Scientist: The target is an ABM domain-containing protein from Acidobacteriota: MFVALWEFEVKPGCEERFQKVHGPEGDWAKLFRSDANYQETRLLHDPEHPAMFLTLDFWASQQAYETFMTSHAAEYERLDAEGEKSTLRERKIGWFEQVDS

The starting binder is this antibody Fv: VH: QVQLQQSGPGLVKPSQTLSLTCGISGDSISRSTAAWNWLRQSPSRGLEWLGRTQYSGRWYNDYAVSMKSRITINPDTSRNQFSLQLNSVTPEDTAVYYCARFFYDDDDDDDELEVVWGRGTLVTVSS VL: QSVLTQPPSASGTPGQRVTISCSGSSSDITNSKVNWYQQVPGKPPKLLIYYDNKRPSGVSDRFSGSKSGTSASLAISGLQSEDEADYYCEATESLGPALVFGGGTKLTVL

A model of the two together, with the target as the first chain:
Amino acid sequence: MFVALWEFEVKPGCEERFQKVHGPEGDWAKLFRSDANYQETRLLHDPEHPAMFLTLDFWASQQAYETFMTSHAAEYERLDAEGEKSTLRERKIGWFEQVDS
Amino acid sequence: QVQLQQSGPGLVKPSQTLSLTCGISGDSISRSTAAWNWLRQSPSRGLEWLGRTQYSGRWYNDYAVSMKSRITINPDTSRNQFSLQLNSVTPEDTAVYYCARFFYDDDDDDDELEVVWGRGTLVTVSS
Amino acid sequence: QSVLTQPPSASGTPGQRVTISCSGSSSDITNSKVNWYQQVPGKPPKLLIYYDNKRPSGVSDRFSGSKSGTSASLAISGLQSEDEADYYCEATESLGPALVFGGGTKLTVL
Repeated sequence: MFVALWEFEVKPGCEERFQKVHGPEGDWAKLFRSDANYQETRLLHDPEHPAMFLTLDFWASQQAYETFMTSHAAEYERLDAEGEKSTLRERKIGWFEQVDS
Repeated sequence: QVQLQQSGPGLVKPSQTLSLTCGISGDSISRSTAAWNWLRQSPSRGLEWLGRTQYSGRWYNDYAVSMKSRITINPDTSRNQFSLQLNSVTPEDTAVYYCARFFYDDDDDDDELEVVWGRGTLVTVSS
Repeated sequence: QSVLTQPPSASGTPGQRVTISCSGSSSDITNSKVNWYQQVPGKPPKLLIYYDNKRPSGVSDRFSGSKSGTSASLAISGLQSEDEADYYCEATESLGPALVFGGGTKLTVL
């Protein structure tokens, strides 16, 4: 299981809008569900820092994720540009593989 | 027109607690699109952010890592003000202290930032 | 940790264009939105540029901001004597919602 991990600092007052867009029922998840290799998105919030969020996007493989991003670049860029209006900082933490038990 | 009125003593002895208050007129401290900041400025350290308080369904505080063990910022909704307490001060804490409102306009078509500063309070830490 | 570096001074003559740089890390400049402040002696700072390149209402279009890579820049065109002030860049820190300021640049108008 491949995971793309992002950190966001959200503008005060934009938290609800950010959660709607980046949550498991949001615009990003809806875009990704068009691909059978997409699994899910989890949205995490830091209870001590209301502006801080993480997104975890689960995919079957890194190759599937990269192929999707290449073939949907225009829509990705559109959603990214719209989402930046709610954030003060966006940082890619990295690409990870889930450790199987 | 949002205005910030700072008050507090200008002289504090070493090892004591620095205590300042920022009164707010023209806005509510509970405005969810605003963050209420304390900063300071000195010749040796320049302009430094100390911390903030913010309402988002409940009150949240964020502090500079270097200040975290000594600082407290408290909102007071009944008086529409917020305070700074800095414990165990040394002469290195001598500075002009500012309160500031950072207002984050969440208009979908145009995102704006407005910043209003208090006039500043010189606090000298000296025996 | 986070450091925003500005030249300590800059100068120009009336009518000229001056730029003031602000450099930092990718996490502090590239990934963040940079703000600029003007501070006239004896007064608090005033927001001059926000979110890299936007001007607040009431700020002259002689002031502009830009960002490239790990460096942000404030440009002042048509330099005037009232532009003599200290200028600070500001960004959010990589480890949370903390703000970090550059050391400031004293602009002298000759």

Where do they meet?

Colleague: The heavy chain covers the target's K11 to E15 stretch and loop residue P50. The light chain lies against target strand residues E9, M52 and L88 to E90. Numbering runs sequentially along each chain, not by an antibody scheme. Every structure and outcome here is a model's prediction, not a laboratory measurement.

Scientist: With that design as the baseline, what does light-chain T92R do? This CDR-L3 threonine hydrogen-bonds to target E9 and R89.

Colleague: Predicted affinity rises, and the mutation joins the baseline. Arginine forms a salt bridge with E9 and rests against target L88 and R89, so both charge and reach probably help.

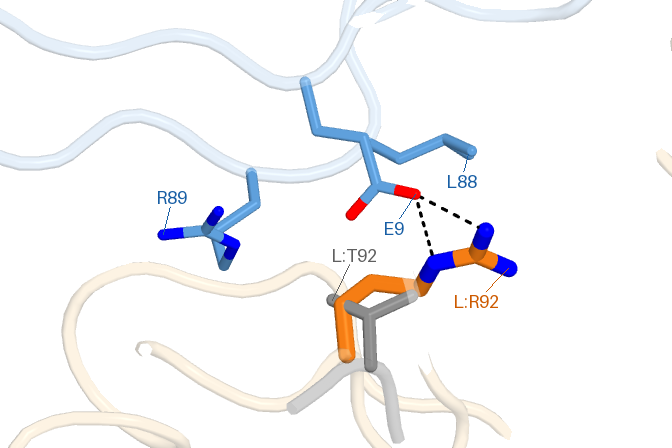
Light-chain T92R, with the old side chain gray, the new one orange, and target E9, L88 and R89 blue. In every panel, a dashed line is a polar contact in that particular model; the text follows the consensus of the predictions, so the two can differ.

Scientist: Next come heavy-chain S32I and D111Y with light-chain K33Q. S32 shares a backbone hydrogen bond with target G13, and D111 pairs with target K11. K33, though near that positive lysine, bonds to the target backbone at E84, T87 and L88.

Colleague: The set scores below the baseline. The binder shifts: I32 only grazes the target, Y111 meets L88, and Q33 moves to R89 and E90. Losing the K11 salt bridge and light-chain N31's hold on target E90 may outweigh the new contacts.

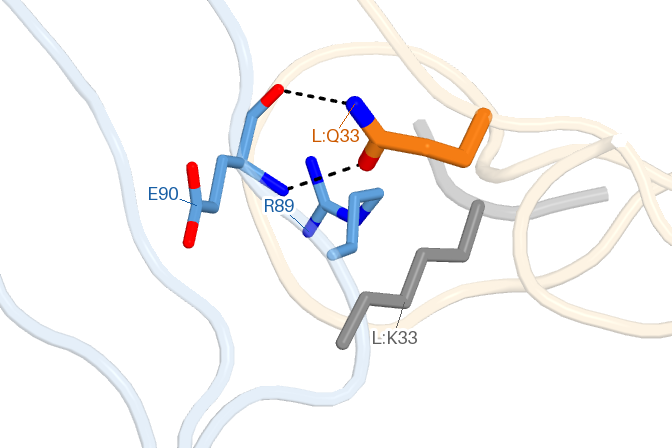
Light-chain K33Q near target R89 and E90, with the old binder superimposed on the new pose.

Scientist: What about heavy-chain Y60I and Y104L with light-chain S32L? On the target, Y60 touches E48 and P50, Y104 lies against K11, P12 and L88, and S32 meets R89.

Colleague: Predicted affinity falls sharply. No reliable placement emerges, so contacts cannot show which mutation is responsible.

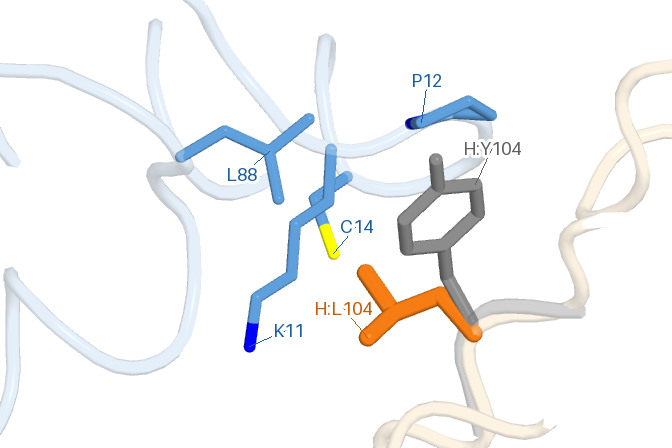
Heavy-chain Y104L overlaid on the earlier pose, with target K11, P12, C14 and L88.

Scientist: Suppose heavy-chain Y60I, beside target E48 and P50, comes instead with heavy-chain D106N, whose aspartate pairs with target R17?

Colleague: Predicted binding is about unchanged, and the baseline stays. I60 keeps P50, while N106 touches target C14. Neither that aromatic ring nor that salt bridge seems essential.

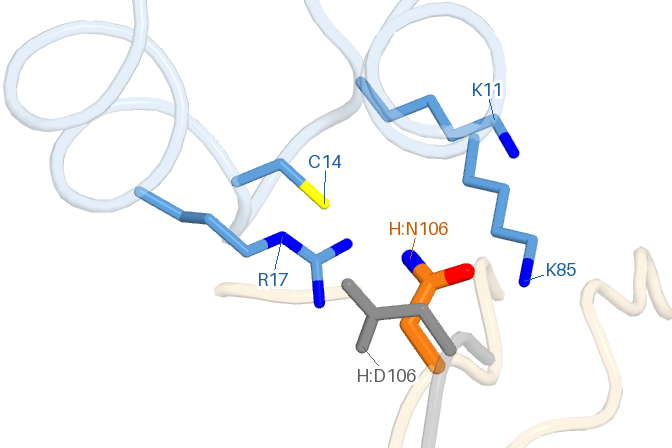
Heavy-chain D106N with target K11, C14, R17 and K85.

Scientist: How does light-chain Y51K fare? This CDR-L2 tyrosine rests against target K11.

Colleague: It is predicted to bind far worse, with no dependable pose. A likely reason is that it replaces a ring with positive charge beside a target lysine.

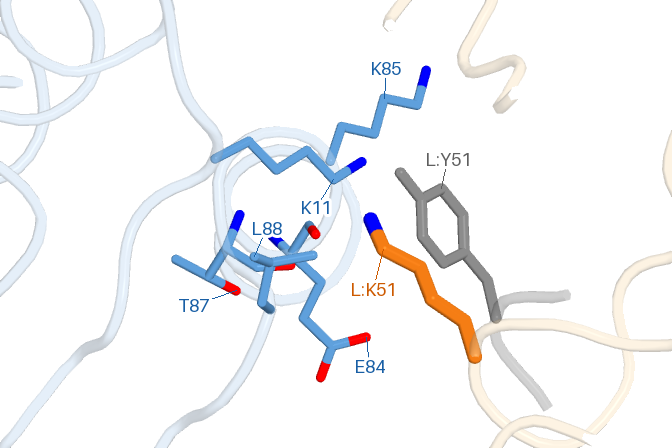
Light-chain Y51K overlaid on the earlier pose, near target K11, E84, K85 and L88.

Scientist: And heavy-chain Y104R, where CDR-H3 meets target K11, P12 and L88?

Colleague: That is predicted to weaken binding greatly, and the binder's position becomes uncertain. Arginine probably fits this partly nonpolar patch poorly, and K11 may repel it.

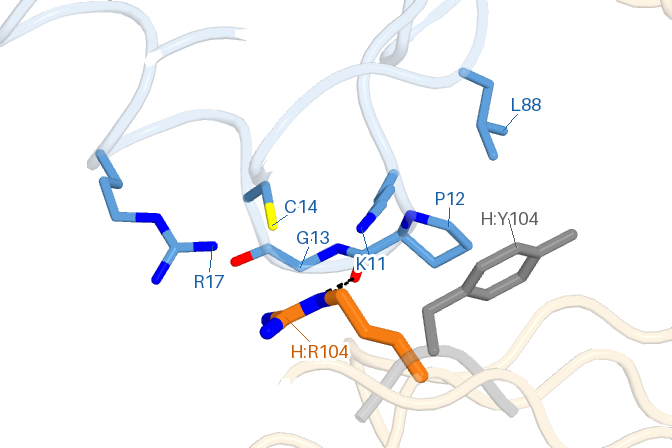
Heavy-chain Y104R among target K11, P12, R17 and L88.

Scientist: What does heavy-chain Y104N do at that same patch?

Colleague: It makes a poorer predicted binder. Asparagine still touches target K11 and hydrogen-bonds to the P12 backbone, but loses L88. A small polar group apparently cannot replace the ring's broad surface.

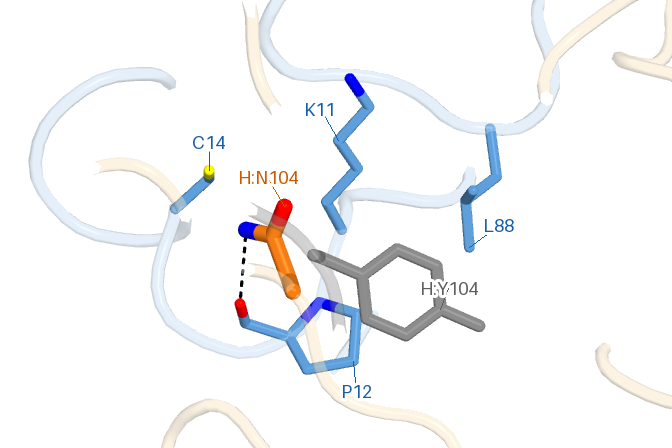
Heavy-chain Y104N beside target K11, P12, C14 and L88.

Scientist: The next round pairs heavy-chain Y104V, again at that patch, with light-chain S94Y. The serine has a backbone hydrogen bond with target R89.

Colleague: The pair scores far below the baseline and yields no trustworthy pose. Losing the heavy-chain tyrosine is a plausible cause, though S94Y's share is unknown.

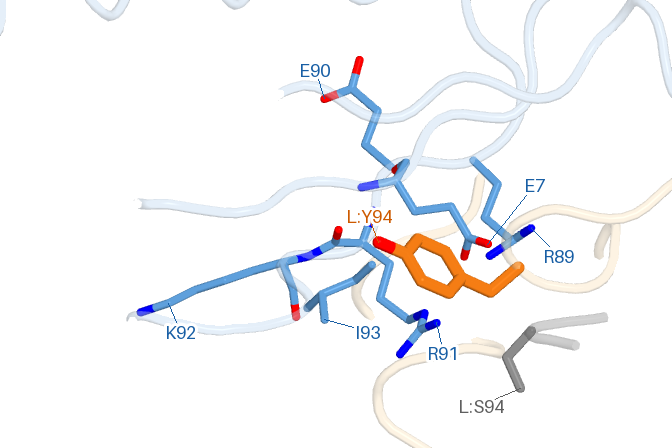
Light-chain S94Y overlaid on the earlier pose, with target E7 and R89 through I93.

Scientist: What happens with light-chain R92K? The arginine pairs with target E9 and contacts L88 and R89.

Colleague: Predicted affinity falls. Lysine keeps the salt bridge and L88 but loses R89, and backbone bonds from light-chain K33 to target L88 and light-chain E93 to target R89 disappear. Charge alone seems insufficient; arginine's longer, flat-ended side chain may seat these loops better.

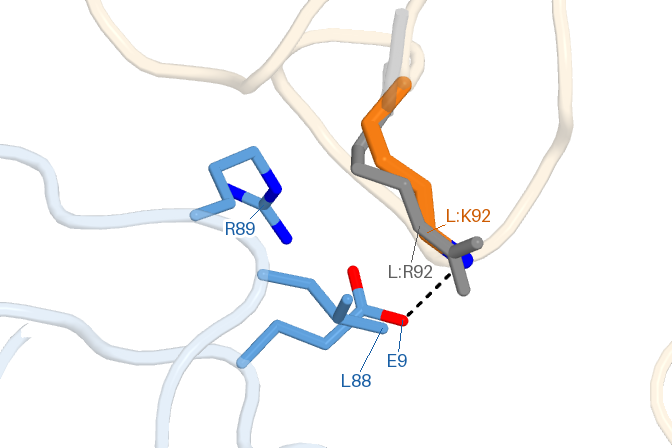
Light-chain R92K with target E9, L88 and R89.

Scientist: Take heavy-chain Y60W with light-chain N31I. Y60 touches target E48 and P50, while N31, in CDR-L1, bonds backbone to backbone with target E90 and lies against E90 and R91.

Colleague: This is a much poorer predicted binder. Tryptophan adds target P47, but I31 makes no lasting contact. Releasing the target strand probably matters, although the two mutations are not separated.

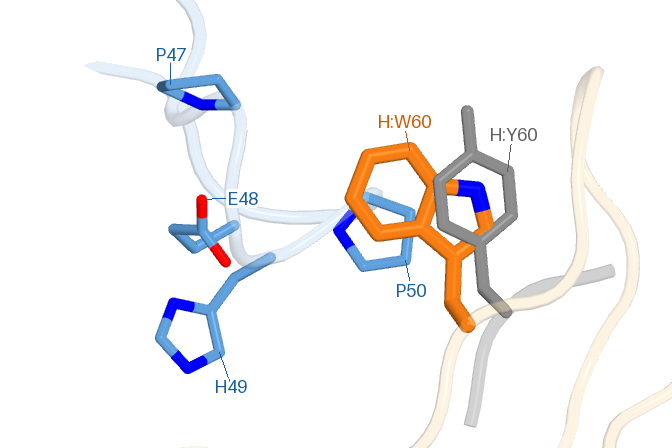
Heavy-chain Y60W beside target P47, E48, H49 and P50.

Scientist: What of heavy-chain Y104R with light-chain Y51F and P97S? Both tyrosines touch target K11, Y104 also covers P12 and L88, and the proline meets target H49.

Colleague: Predicted affinity falls steeply, with no clear binding arrangement. Y104R alone does likewise, so this says little about the other two.

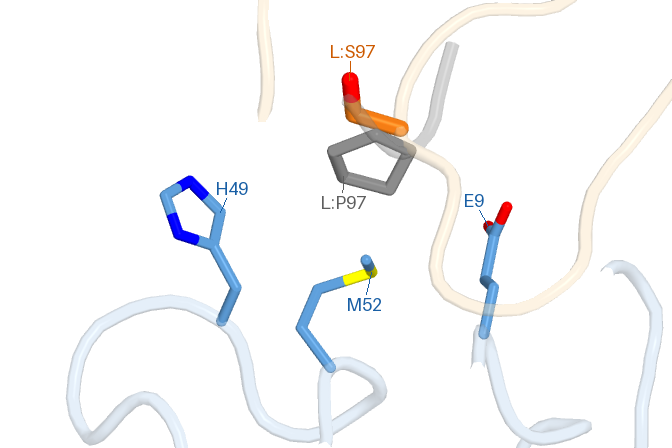
Light-chain P97S overlaid on the earlier pose, near target E9, H49 and M52.

Scientist: And heavy-chain D106S with light-chain E93S? D106 has the salt bridge to target R17, and E93 a backbone hydrogen bond with target R89.

Colleague: Together they are predicted to strengthen binding, and both enter the baseline. S106 makes a backbone hydrogen bond with R17, and S93 retains the one with R89. Light-chain R92 gains packing against target E9, while light-chain S94 loses its R89 bond. Trimming negative charge from an acidic binding surface may help, but the contacts offer no clear explanation.

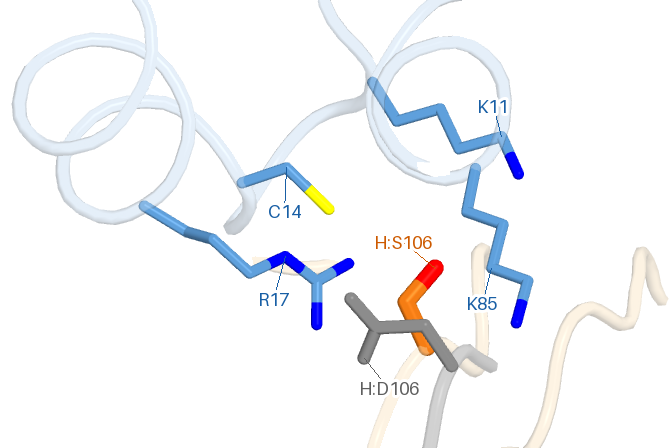
Heavy-chain D106S with target K11, C14, R17 and K85.

Scientist: How about light-chain N31D, where asparagine holds the target's E90 backbone and touches R91?

Colleague: It scores about level with the baseline and is not kept. Aspartate preserves those contacts and adds a salt bridge to target R89. The cost of stripping water from the charges may cancel that gain.

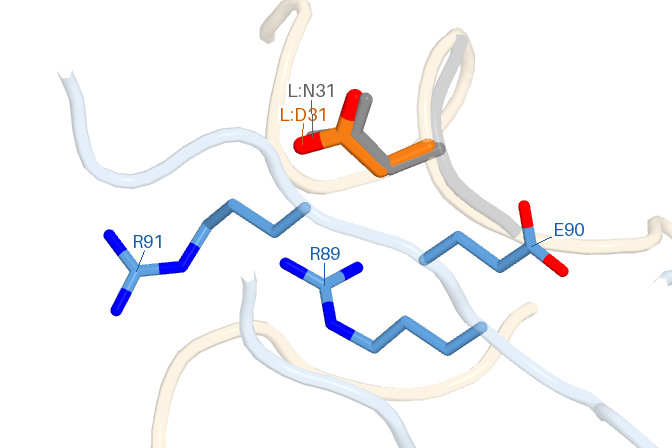
Light-chain N31D against target R89, E90 and R91.

Scientist: Next are heavy-chain Y60V and S106W with light-chain S93W. Y60 contacts target E48 and P50, and the serines have backbone bonds with target R17 and R89, respectively.

Colleague: The combination is predicted to bind worse. V60 keeps only P50, W106 trades R17 for target G13 and C14, and W93 retains its bond. The added bulk may disturb the fit, but no single mutation can be blamed.

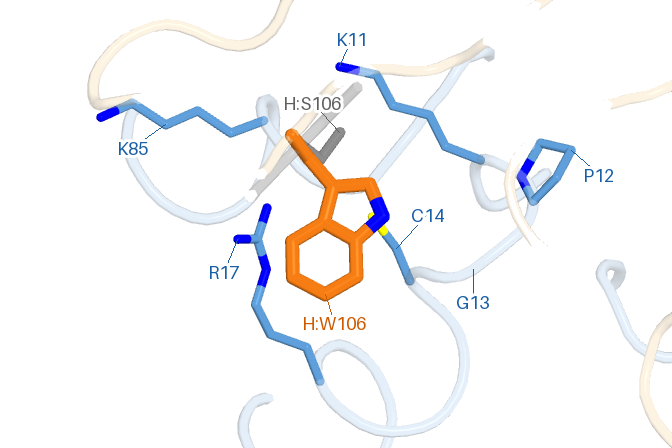
Heavy-chain S106W near target G13, C14 and R17.

Scientist: What does light-chain Y51F do alone, given the tyrosine's contact with target K11?

Colleague: It scores below the baseline. The ring now touches target L88 instead of K11, suggesting that the hydroxyl helps position it.

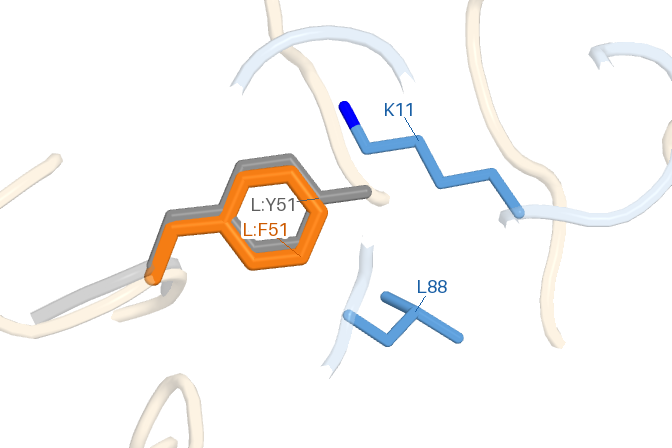
Light-chain Y51F with target K11 and L88.

Scientist: Consider heavy-chain Y60D and D111Q with light-chain Y51R. Y60 meets target E48 and P50, while D111 pairs with target K11 and Y51 rests against it.

Colleague: They are predicted to weaken binding severely, leaving no reliable pose. Charge could explain it: K11 loses an acidic partner and gains a positive neighbor, while D60 would sit near E48.

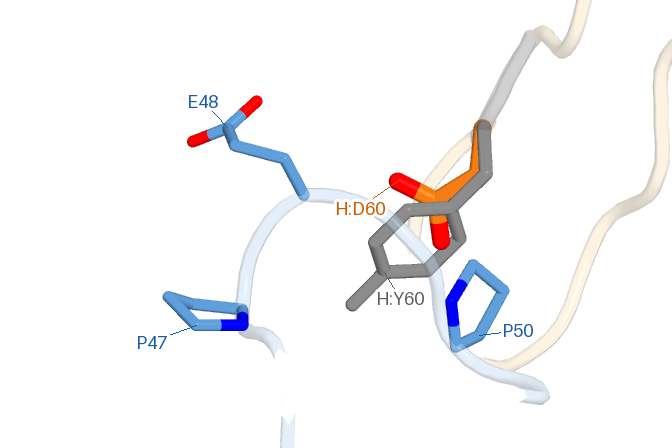
Heavy-chain Y60D overlaid on the earlier pose, beside target P47, E48 and P50.

Scientist: And heavy-chain S32T, in CDR-H1, where serine bonds backbone to backbone with target G13?

Colleague: Predicted affinity hardly moves, so serine stays. Threonine only brushes target P12 and G13, and heavy-chain S106 loses its bond with target R17. Those hydrogen bonds may contribute little.

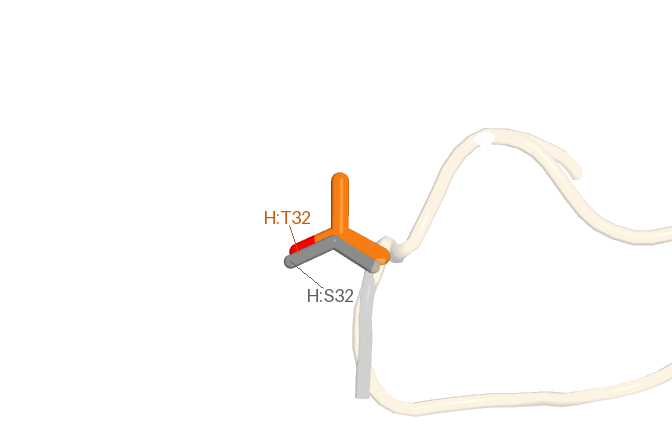
Heavy-chain S32T, with no target residue near enough to draw.

Scientist: What about heavy-chain Q54W, R58K and D108E? In CDR-H2, Q54 touches target P12 and R58 bonds to the target's P47 backbone. D108, in CDR-H3, just grazes target R17.

Colleague: This is a better predicted binder and becomes the baseline. W54 spreads across target P12, E15, P50 and A51, while K58 and E108 make no consistent contact. Heavy-chain S56 gains a hydrogen bond to E15, and heavy-chain D111 reaches target K85. The large ring bridging two target segments is a plausible explanation, but no variant isolates it.

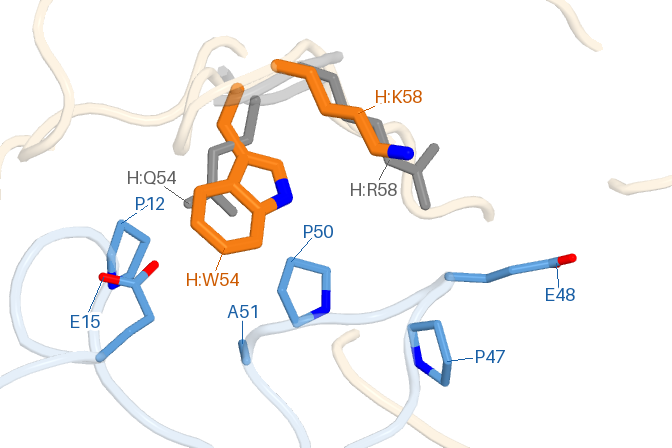
Heavy-chain Q54W and R58K with target P12, E15, P47, E48, P50 and A51.

Scientist: Which design is best overall?

Colleague: That one, carrying light-chain T92R and E93S and heavy-chain Q54W, R58K, D106S and D108E. It has a confidently modelled interface and is predicted to bind far better than the start: VH: QVQLQQSGPGLVKPSQTLSLTCGISGDSISRSTAAWNWLRQSPSRGLEWLGRTWYSGKWYNDYAVSMKSRITINPDTSRNQFSLQLNSVTPEDTAVYYCARFFYDSDEDDDELEVVWGRGTLVTVSS VL: QSVLTQPPSASGTPGQRVTISCSGSSSDITNSKVNWYQQVPGKPPKLLIYYDNKRPSGVSDRFSGSKSGTSASLAISGLQSEDEADYYCEARSSLGPALVFGGGTKLTVL

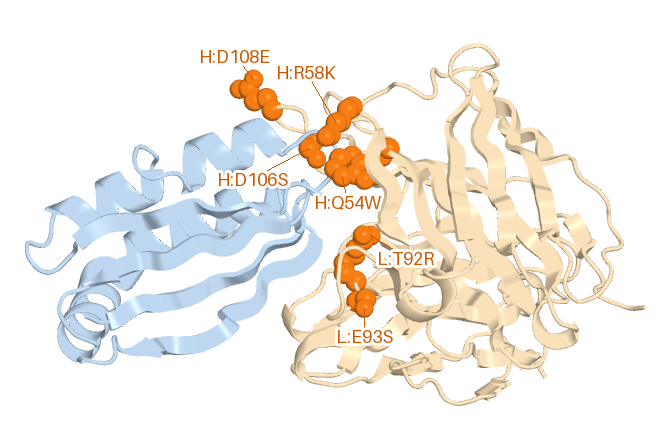
The whole final complex, with the target pale blue, the binder pale orange and side chains that differ from the start as orange spheres.

Scientist: So what does this target want from a binder?

Colleague: The predictions favor surrounding target K11 with tyrosines at heavy-chain 104 and light-chain 51, with heavy-chain D111 supplying an opposite charge. At light-chain 92 they favor arginine over threonine or lysine, pairing with target E9 while covering L88 and R89.

Evidence from combined mutations is less certain. It supports keeping the backbone bonds of light-chain N31 and K33, a broad aromatic at heavy-chain 54 between target P12 and P50, and small, neutral serines at heavy-chain 106 and light-chain 93.

The predictions argue against adding positive charge beside K11, shrinking heavy-chain Y104 or removing light-chain Y51's hydroxyl. An extra salt bridge, by itself, need not raise predicted affinity.